# An antibody Fv against a YodC family protein

## The starting design

The starting design is an antibody Fv modelled against the strands and nearby loops of a YodC family protein from Pseudomonadota. Every structure and outcome here is a computational prediction, not a measurement.

Target: MSKSSTVRKALFKIGDSVYLKSGGPEMSVYEIHEYGGSFTGTYTCQWFAGKKLEKGHFAEESLTDTNPKP

Starting design: VH: EVQLVESGGGLVKPGGSLRLSCAASGFDFGFDSMHWVRQTPEKRLEWVATIDGKGDKTYFPDSVKGRFTISRDNAKNSLYLQMNSLRAEDTAVYYCARALRLVGESKYEFMPVWGQGTTVTVSS VL: DIVMTQTPLSLSVTPGQPASISCKSSQRFLGEEQIRAVNWYLQKPGQSPQLLIYYLSTRLSGVPDRFSGSGSGTDFTLKISRVEAEDVGVYYCMQVLQYPPTFGGGTKVEIK

Predicted structure:
């Protein structure tokens, strides 16, 4: 029986371009959230809303690296 | 290497004051809300204070409102809890915690990162 | 304030057997509150609390899949399908629907 059978590595790296799976702007991964050296399953991403730089937190499951609405 | 380290706990008499510190490292401290949560000798967990990333908005339960103040110095990656007019029921281990809220949510925070805690004992 | 009532207060479990922890709220949760407003924490002996599950059922990365959360209305449950020695500690539910956010009273899980 594995003690860490659900441990996973982050799919995205800092600086990667990502999108919400539902659509929206291109975003850049700003922080990979970790605790005890292990990925926790969420990220901080940045994007521009016009000229304004925005940040937000995202679950990995909500993100994709391919523009869902090209 | 995300870490939160609390300090400043100790023994204090009722009516006294104490200032707790929480040193943060390994993340963008100035973006996230921070909480203080305490654990009583009976092992109950109680939320004690929240401050937003900029330090503009603070929140407290009625049990400590008017006696406790939360602040942060984002240039020093530090969070503080000033506790005044301490009572025996304030005896607890005090934790700082990083609060996350996913985009699109106005609430529903969760705390994936906690410090080790610092002990406050209020006793005659 | 929303009161979160946990049962049982303690649980002694033979290794490999399932465990179930109940958390009941004093207020009925509705709609997406039911899937967003309850988190679960574990405090292992001598450690700080650690987040296991947020948004009712979303496991933090690194949390084994033997842990699952579910519930609706006033009734929320954490299940451990096969308890292991490393699962020993005190489990807390937490509501994050409204201020003040509140914890349940805790459930101590032991082996044997």
């Amino acid at each position: 029986m594995s003690k860490s059978s659900t441990v996973r590595k982050a799919l995205f790296k800092i600086g990667d371009s990502v999108y919400l799976k539902s659509g929206g702007p291109e975003m850049s991964v700003y922080e990979i959230h970790e605790y005890g050296g292990s990925f926790t399953g969420t990220y901080t991403c940045q994007w521009f809303a016009g000229k304004k730089l925005e940040k937000g937190h995202f679950a990995e499951e909500s993100l994709t690296d391919t523009n869902p609405k090209p | 290497e995300v870490q939160l380290v609390e300090s400043g706990g100790g023994l204090v008499k009722p009516g006294g004051s104490l200032r707790l510190s929480c040193a943060a490292s390994g993340f963008d401290f100035g973006f996230d809300s921070m909480h203080w949560v305490r654990q009583t000798p009976e092992k109950r967990l109680e939320w004690v204070a929240t401050i937003d990333g900029k330090g503009d908005k603070t929140y407290f339960p009625d049990s400590v409102k008017g006696r406790f103040t939360i602040s942060r110095d984002n240039a020093k990656n530090s969070l503080y809890l000033q506790m005044n007019s301490l009572r025996a029921e304030d005896t607890a281990v005090y934790y700082c915690a990083r609060a996350l809220r996913l985009v699109g949510e106005s609430k529903y925070e969760f705390m994936p990162v906690w410090g080790q805690g610092t002990t406050v004992t209020v006793s005659s | 304030d929303i009161v979160m009532t946990q049962t049982p207060l303690s649980l002694s479990v033979t290794p490999g057997q399932p465990a179930s922890i109940s958390c009941k709220s004093s207020q009925r949760f509705l709609g997406e509150e039911q899937i967003r407003a309850v988190n679960w924490y574990l405090q292992k002996p001598g450690q700080s609390p650690q987040l296991l599950i947020y948004y009712l059922s979303t496991r933090l990365s690194g949390v084994p899949d033997r842990f699952s959360g579910s519930g609706s209305g006033t009734d929320f449950t954490l299940k451990i399908s096969r308890v292991e020695a490393e699962d020993v500690g005190v489990y807390y539910c937490m509501q994050v629907l409204q201020y003040p956010p509140t914890f349940g009273g805790g459930t101590k899980v032991e082996i044997k």

Numbering is sequential along each chain rather than by an antibody scheme. The heavy-chain loops CDR-H1 and CDR-H3 gather around target His57, flanked by salt bridges from heavy-chain Asp28 to target Lys55 and from heavy-chain Arg98 to target Glu31. Light-chain CDR-L2 meets the target loop containing Phe39 and Thr40.

Each mutant is built on and compared with the current lead, the best design so far.

## The light-chain loops and CDR-H1

Q: Light-chain Gly31, in CDR-L1, has no lasting contact with the target. What does G31D do?

A: The mutant ranks better and becomes the current lead. The aspartate makes no lasting contact either, but heavy-chain Leu102 now lies against target Thr42, so the benefit is probably indirect.

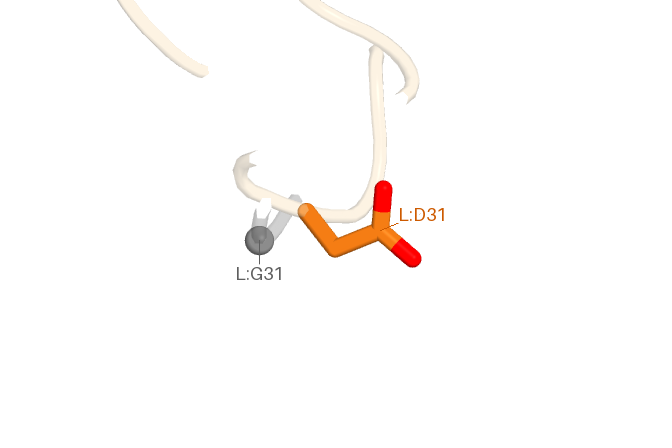
Light-chain G31D, with the old residue gray and the new one orange; target residues, blue in these close-ups, are too distant to appear here. These views use one predicted model apiece and draw its polar contacts as dashes; the discussion ignores those that don't recur across predictions.

Q: Heavy-chain Asp28 hydrogen-bonds to and touches target Tyr30, and pairs with Lys55. Light-chain Ser61 hydrogen-bonds to the target backbone at Phe39 and Thr40. How does heavy-chain D28M/light-chain S61M fare?

A: It ranks about the same and is not kept. Heavy-chain Met28 touches target Tyr30 and Lys55, while light-chain Met61 keeps the backbone bond to target Thr40 and spreads over Arg8 and Phe39 through Gly41. Added packing may offset the lost polar bonds.

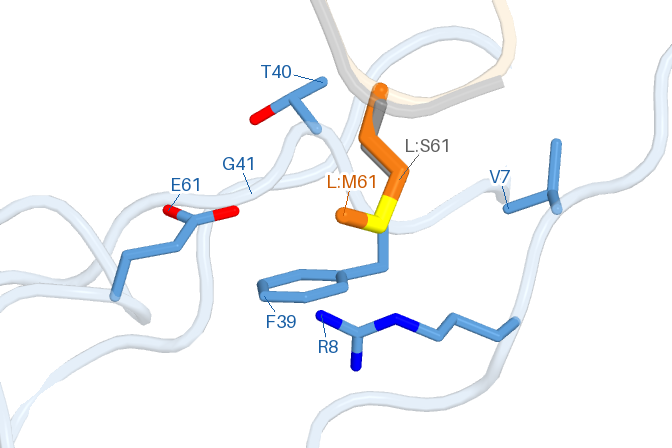
Light-chain S61M beside target Arg8, Phe39, Thr40 and Gly41.

Q: Heavy-chain Phe27 grazes target Glu31, and heavy-chain Asp32 hydrogen-bonds to target His57. What follows from F27H/D32N?

A: The modelled interface deteriorates. The asparagine keeps the bond, the histidine engages target Tyr30 and Glu31, and heavy-chain Glu1 reaches target Glu34, Gly36 and Gly37. However, heavy-chain Asp28 loses its salt bridge and its packing against target Tyr30, which may outweigh those gains.

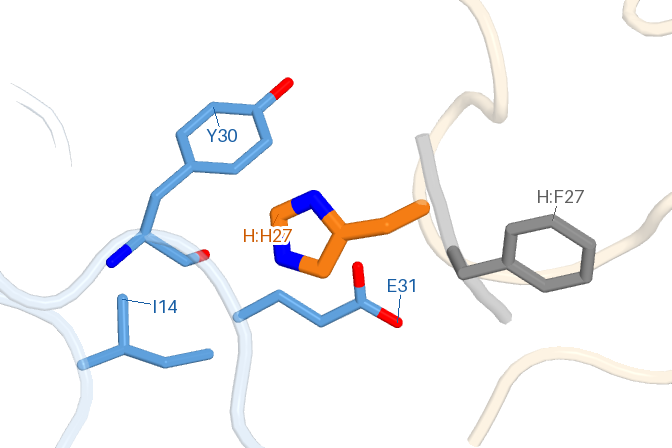
Heavy-chain F27H with target Ile14, Tyr30 and Glu31.

## Around target His57

Q: Heavy-chain Leu102, in CDR-H3, rests against target Thr42, His57, Phe58 and Ala59. What happens with L102W?

A: This mutant ranks far worse, and its placement on the target becomes uncertain. The bulky indole may not fit where leucine does.

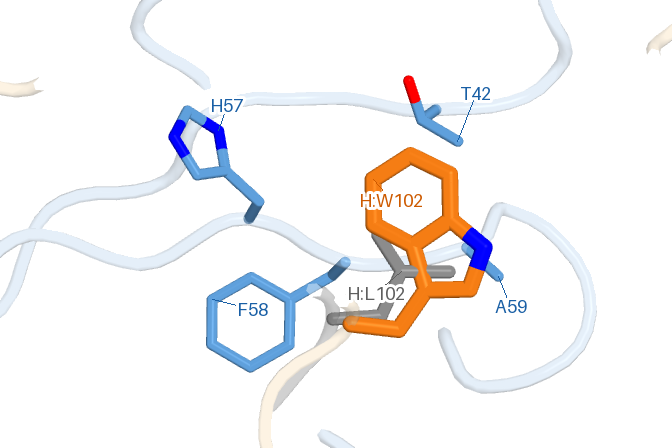
Heavy-chain L102W with target Thr42, His57, Phe58 and Ala59.

Q: Heavy-chain Asp32 hydrogen-bonds to target His57. How does D32T compare?

A: It ranks far worse, with no reliable binding arrangement predicted. Threonine is uncharged and branches near the backbone, so it may be unable to reproduce the bond that aspartate and asparagine both make.

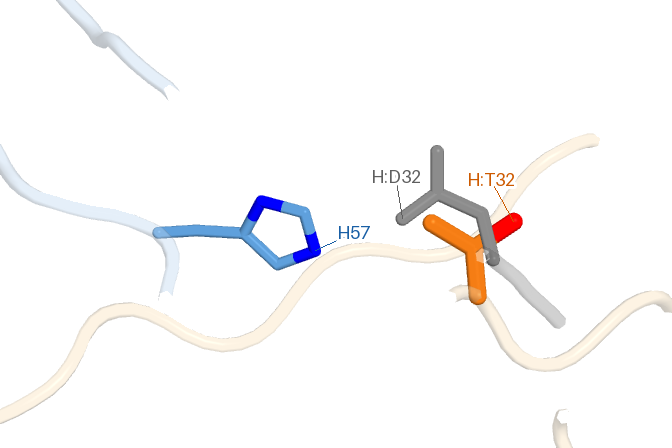
Heavy-chain D32T beside target His57.

Q: Heavy-chain Val103 touches target Gly56 and Phe58 and bonds backbone to backbone with His57. Light-chain Ser61 bonds to target Phe39 and Thr40. What does heavy-chain V103M/light-chain S61G do?

A: The modelled interface improves, and both swaps enter the current lead. Methionine retains valine's contacts and also reaches target Trp47, while glycine keeps only the backbone bond to target Thr40. Longer hydrophobic reach and a more adaptable CDR-L2 could each contribute.

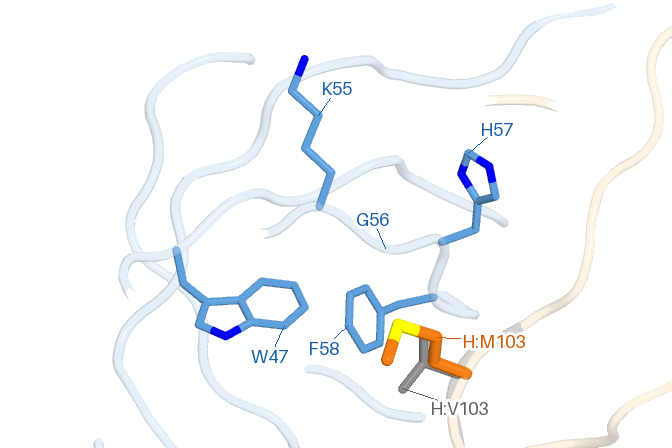
Heavy-chain V103M with target Trp47, Gly56, His57 and Phe58.

## CDR-L1 and the heavy-chain loops

Q: Light-chain Ile35, in CDR-L1, makes no persistent target contact. What is the effect of I35S?

A: The ranking is essentially unchanged, and the current lead stays. Serine does not engage the target either, which may explain the indifference.

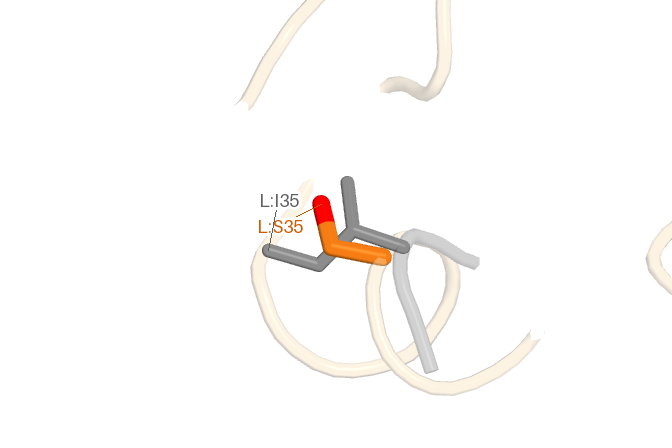
Light-chain I35S, with no target residue near enough to draw.

Q: Heavy-chain Asp28 touches target Tyr30 and pairs with Lys55, while heavy-chain Met103 covers target Trp47, Gly56 and Phe58. Where does D28T/M103G rank?

A: It ranks worse. Threonine touches and hydrogen-bonds to target Tyr30 but cannot form the salt bridge, and glycine retains only the backbone bond to target His57. Lost charge pairing, lost packing or both could be responsible.

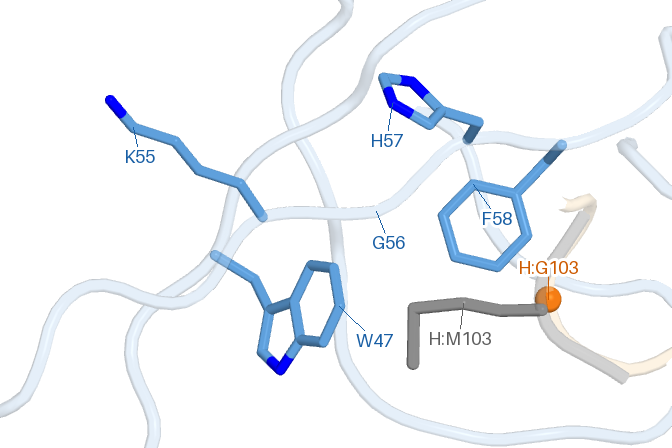
Heavy-chain M103G with target Trp47, Gly56, His57 and Phe58.

Q: Heavy-chain Asp32 bonds to target His57, and heavy-chain Leu100 lies against target His33 and His57. What comes of D32T/L100S?

A: The mutant ranks far worse and cannot be placed with confidence. D32T does this by itself, so little can be learned about the serine.

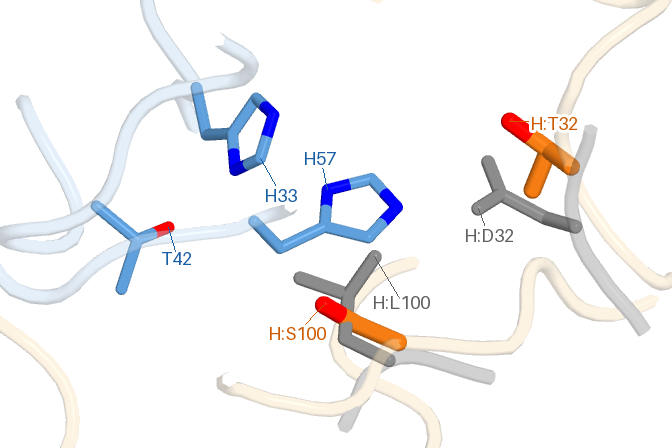
Heavy-chain D32T/L100S with target His33, Thr42 and His57.

Q: Heavy-chain Pro112, in CDR-H3, only brushes target Tyr35. How does P112G fare?

A: The modelled interface deteriorates. Glycine has no lasting target contact, but so faint a loss explains little. Proline's rigid ring may help shape the loop.

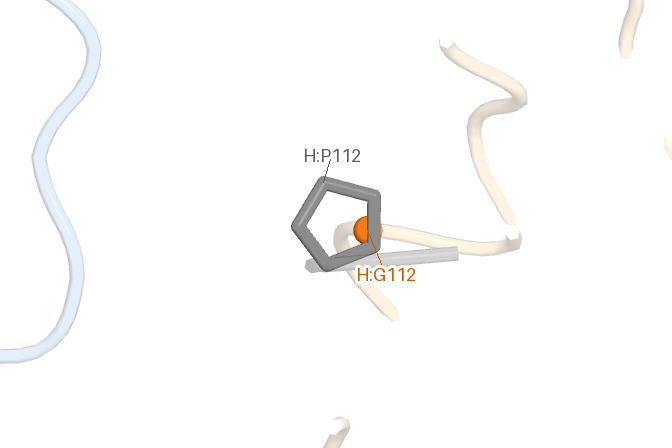
Heavy-chain P112G, with no target residue close enough to show.

Q: Heavy-chain Leu100 contacts target His33 and His57, and heavy-chain Met103 contacts target Trp47, Gly56 and Phe58. What does L100N/M103L do?

A: It ranks far worse. Asparagine gains a hydrogen bond to target His57 but leaves His33, and the new leucine keeps methionine's contacts except target Trp47. The added bond apparently cannot replace the lost nonpolar packing.

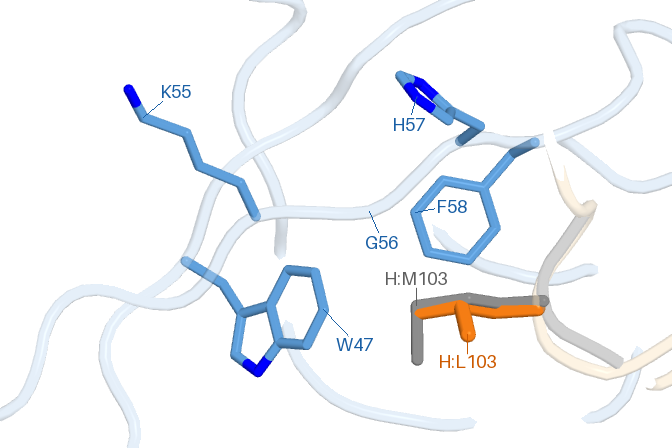
Heavy-chain M103L beside target Trp47, Gly56, His57 and Phe58.

Q: Starting from those same residues and contacts, how does heavy-chain L100F/M103S compare?

A: This pair ranks worse. Phenylalanine keeps both target histidines, while serine holds the backbone bond and target Phe58 but loses Trp47 and Gly56. Heavy-chain Leu102 also leaves target Ala59. Thinner CDR-H3 packing probably outweighs new CDR-H1 contacts with target Tyr30 and Thr44.

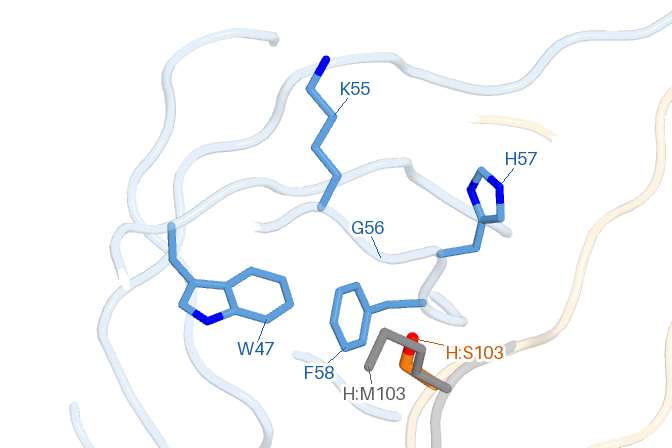
Heavy-chain M103S beside target Trp47, Gly56, His57 and Phe58.

Q: Heavy-chain Phe31 lies along target Lys55, Gly56 and His57, and heavy-chain Arg98 pairs with target Glu31. What happens with F31L/R98T?

A: The modelled interface deteriorates sharply. Leucine touches only target Lys55, and the salt bridge to Glu31 disappears. Either loss could be the cause, and new contacts from heavy-chain Asp28 and Glu105 do not compensate.

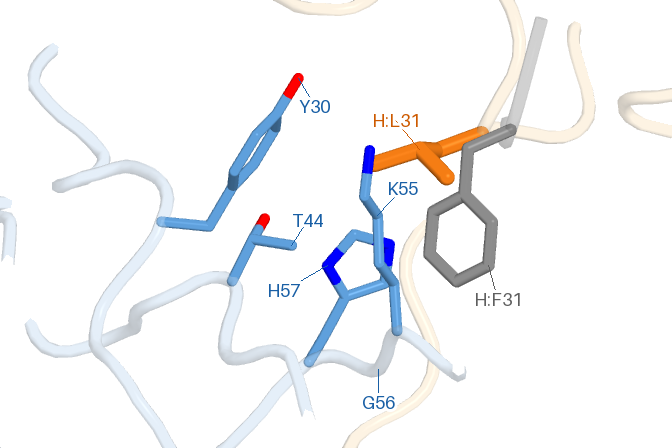
Heavy-chain F31L with target Lys55, Gly56 and His57.

## CDR-L2, CDR-H1 and supporting positions

Q: Light-chain Gly61 shares a backbone hydrogen bond with target Thr40. What does G61T do?

A: The mutant ranks far worse. Threonine keeps that bond, touches target Arg8, Phe39 and Thr40, and adds hydrogen bonds to Arg8, Thr40 and Gly41, so the contacts do not explain the result. The loop may prefer a shape that glycine adopts more easily.

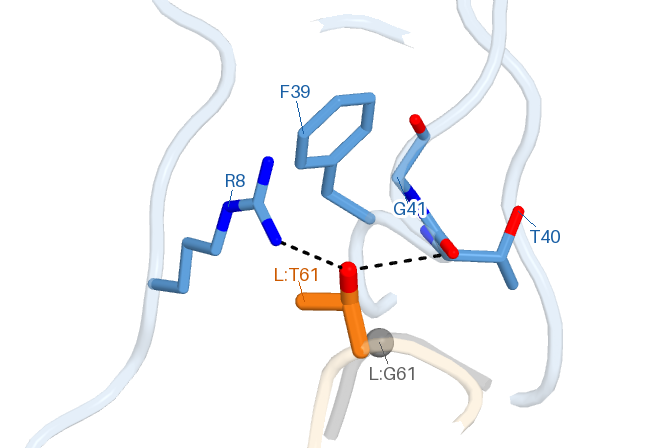
Light-chain G61T with target Arg8, Phe39, Thr40 and Gly41.

Q: Neither heavy-chain Met34, in CDR-H1, nor light-chain Arg36, in CDR-L1, consistently touches the target. How does heavy-chain M34I/light-chain R36K fare?

A: It ranks better and becomes the current lead. Neither new residue engages the target, so contacts offer no explanation. One or both swaps may help position the loops.

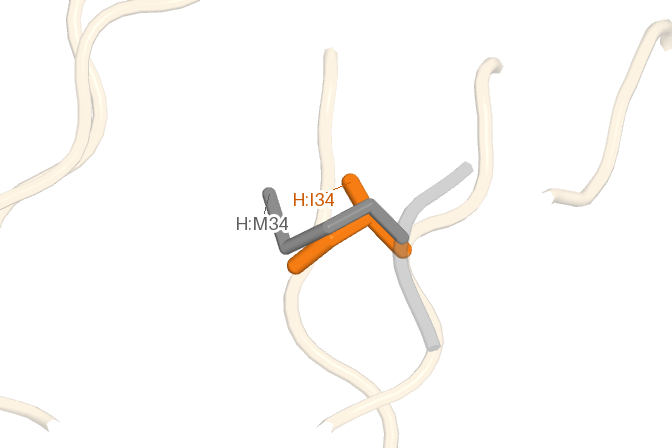
Heavy-chain M34I, with no target residue within drawing range.

Q: Heavy-chain Pro112 grazes target Tyr35, and light-chain Pro101, in CDR-L3, has no lasting target contact. What follows from heavy-chain P112V/light-chain P101A?

A: The modelled interface deteriorates, although contacts at both positions are unchanged. As with P112G, losing a proline may loosen a loop, but either swap could be responsible.

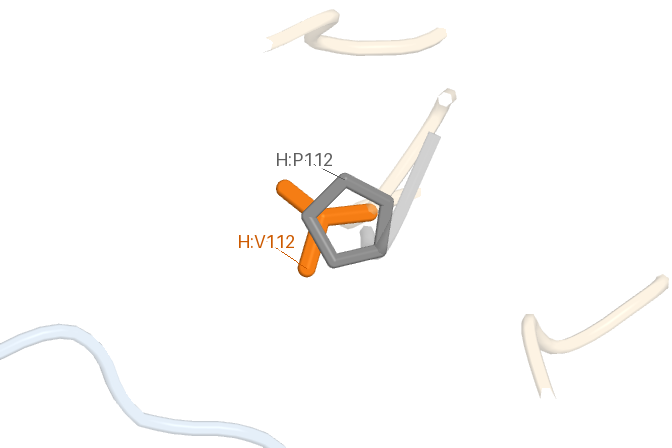
Heavy-chain P112V, with no target residue near enough to appear.

Q: Heavy-chain Phe31 rests on target Lys55, Gly56 and His57. Where does F31W rank?

A: It ranks about level and is not adopted. Tryptophan touches only target Lys55 but adds a hydrogen bond to it involving the backbone, perhaps an even trade.

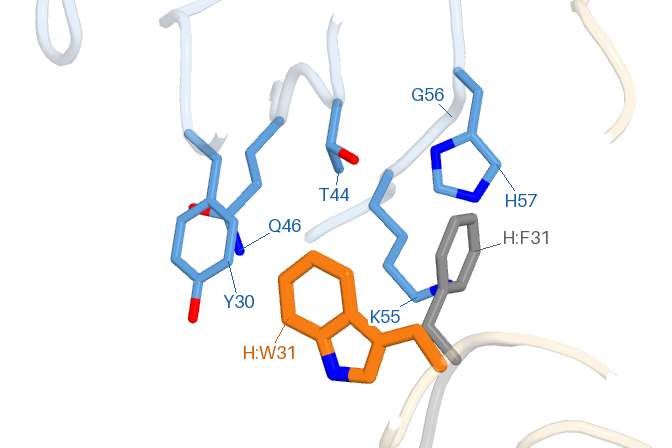
Heavy-chain F31W with target Tyr30, Thr44, Lys55 and His57.

Q: Heavy-chain Ile34 has no persistent target contact, and light-chain Gly61 bonds to the backbone of target Thr40. What does heavy-chain I34M/light-chain G61S do?

A: Restoring these starting residues ranks far worse. Serine regains contacts with target Arg8, Phe39 and Thr40, and heavy-chain Trp114 bonds to target Tyr35, so added contacts again fail to predict the outcome. The result fits a preference for glycine, isoleucine or both at their respective positions.

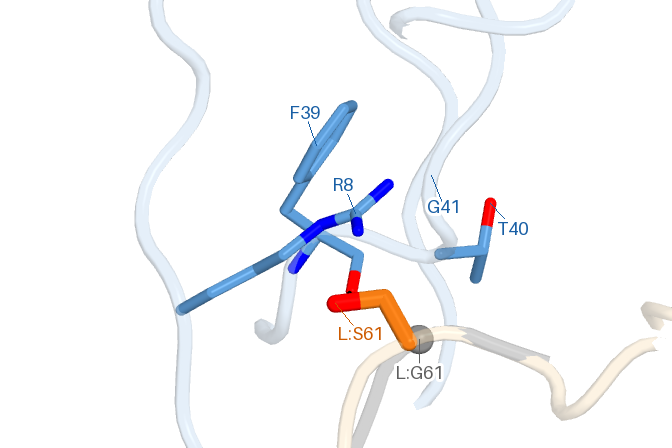
Light-chain G61S with target Arg8, Phe39, Thr40 and Gly41.

## The whole interface

The best design carries heavy-chain M34I/V103M and light-chain G31D/R36K/S61G. It ranks far better than the start, and its interface is predicted with moderate confidence.

Final design: VH: EVQLVESGGGLVKPGGSLRLSCAASGFDFGFDSIHWVRQTPEKRLEWVATIDGKGDKTYFPDSVKGRFTISRDNAKNSLYLQMNSLRAEDTAVYYCARALRLMGESKYEFMPVWGQGTTVTVSS VL: DIVMTQTPLSLSVTPGQPASISCKSSQRFLDEEQIKAVNWYLQKPGQSPQLLIYYLSTRLGGVPDRFSGSGSGTDFTLKISRVEAEDVGVYYCMQVLQYPPTFGGGTKVEIK

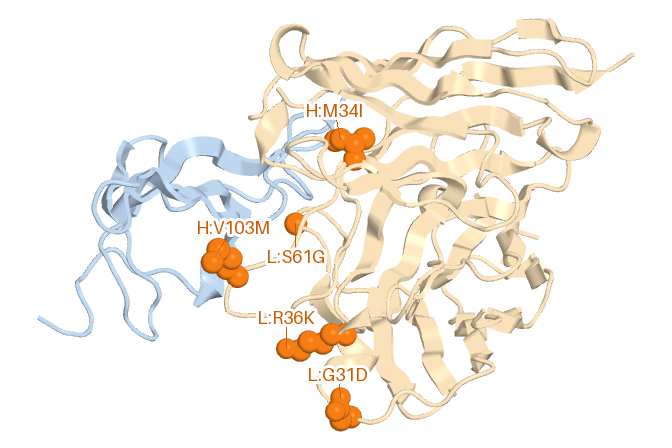
The final complex, with the target pale blue, the binder pale orange and side chains that differ from the start as orange spheres.

## What this target wants from a binder

The predictions favor a binder centred on target His57, with a hydrogen bond from heavy-chain Asp32 and a backbone bond from heavy-chain position 103. Around these they favor nonpolar heavy-chain side chains: leucine at 100 and 102, an aromatic ring at 31, and methionine at 103 to reach target Trp47. Heavy-chain Asp28 and Arg98 complement target Lys55 and Glu31. The evidence for heavy-chain positions 28, 98, 100 and 103 comes only from paired swaps, and one pair loses the aspartate without net cost.

In supporting roles, the predictions favor light-chain Gly61 against target Thr40, light-chain Asp31, heavy-chain Pro112, and the combination of heavy-chain Ile34 with light-chain Lys36. They disfavor tryptophan at heavy-chain 102, threonine at heavy-chain 32 or light-chain 61, and combinations that put small or polar residues into the hydrophobic patch of CDR-H3.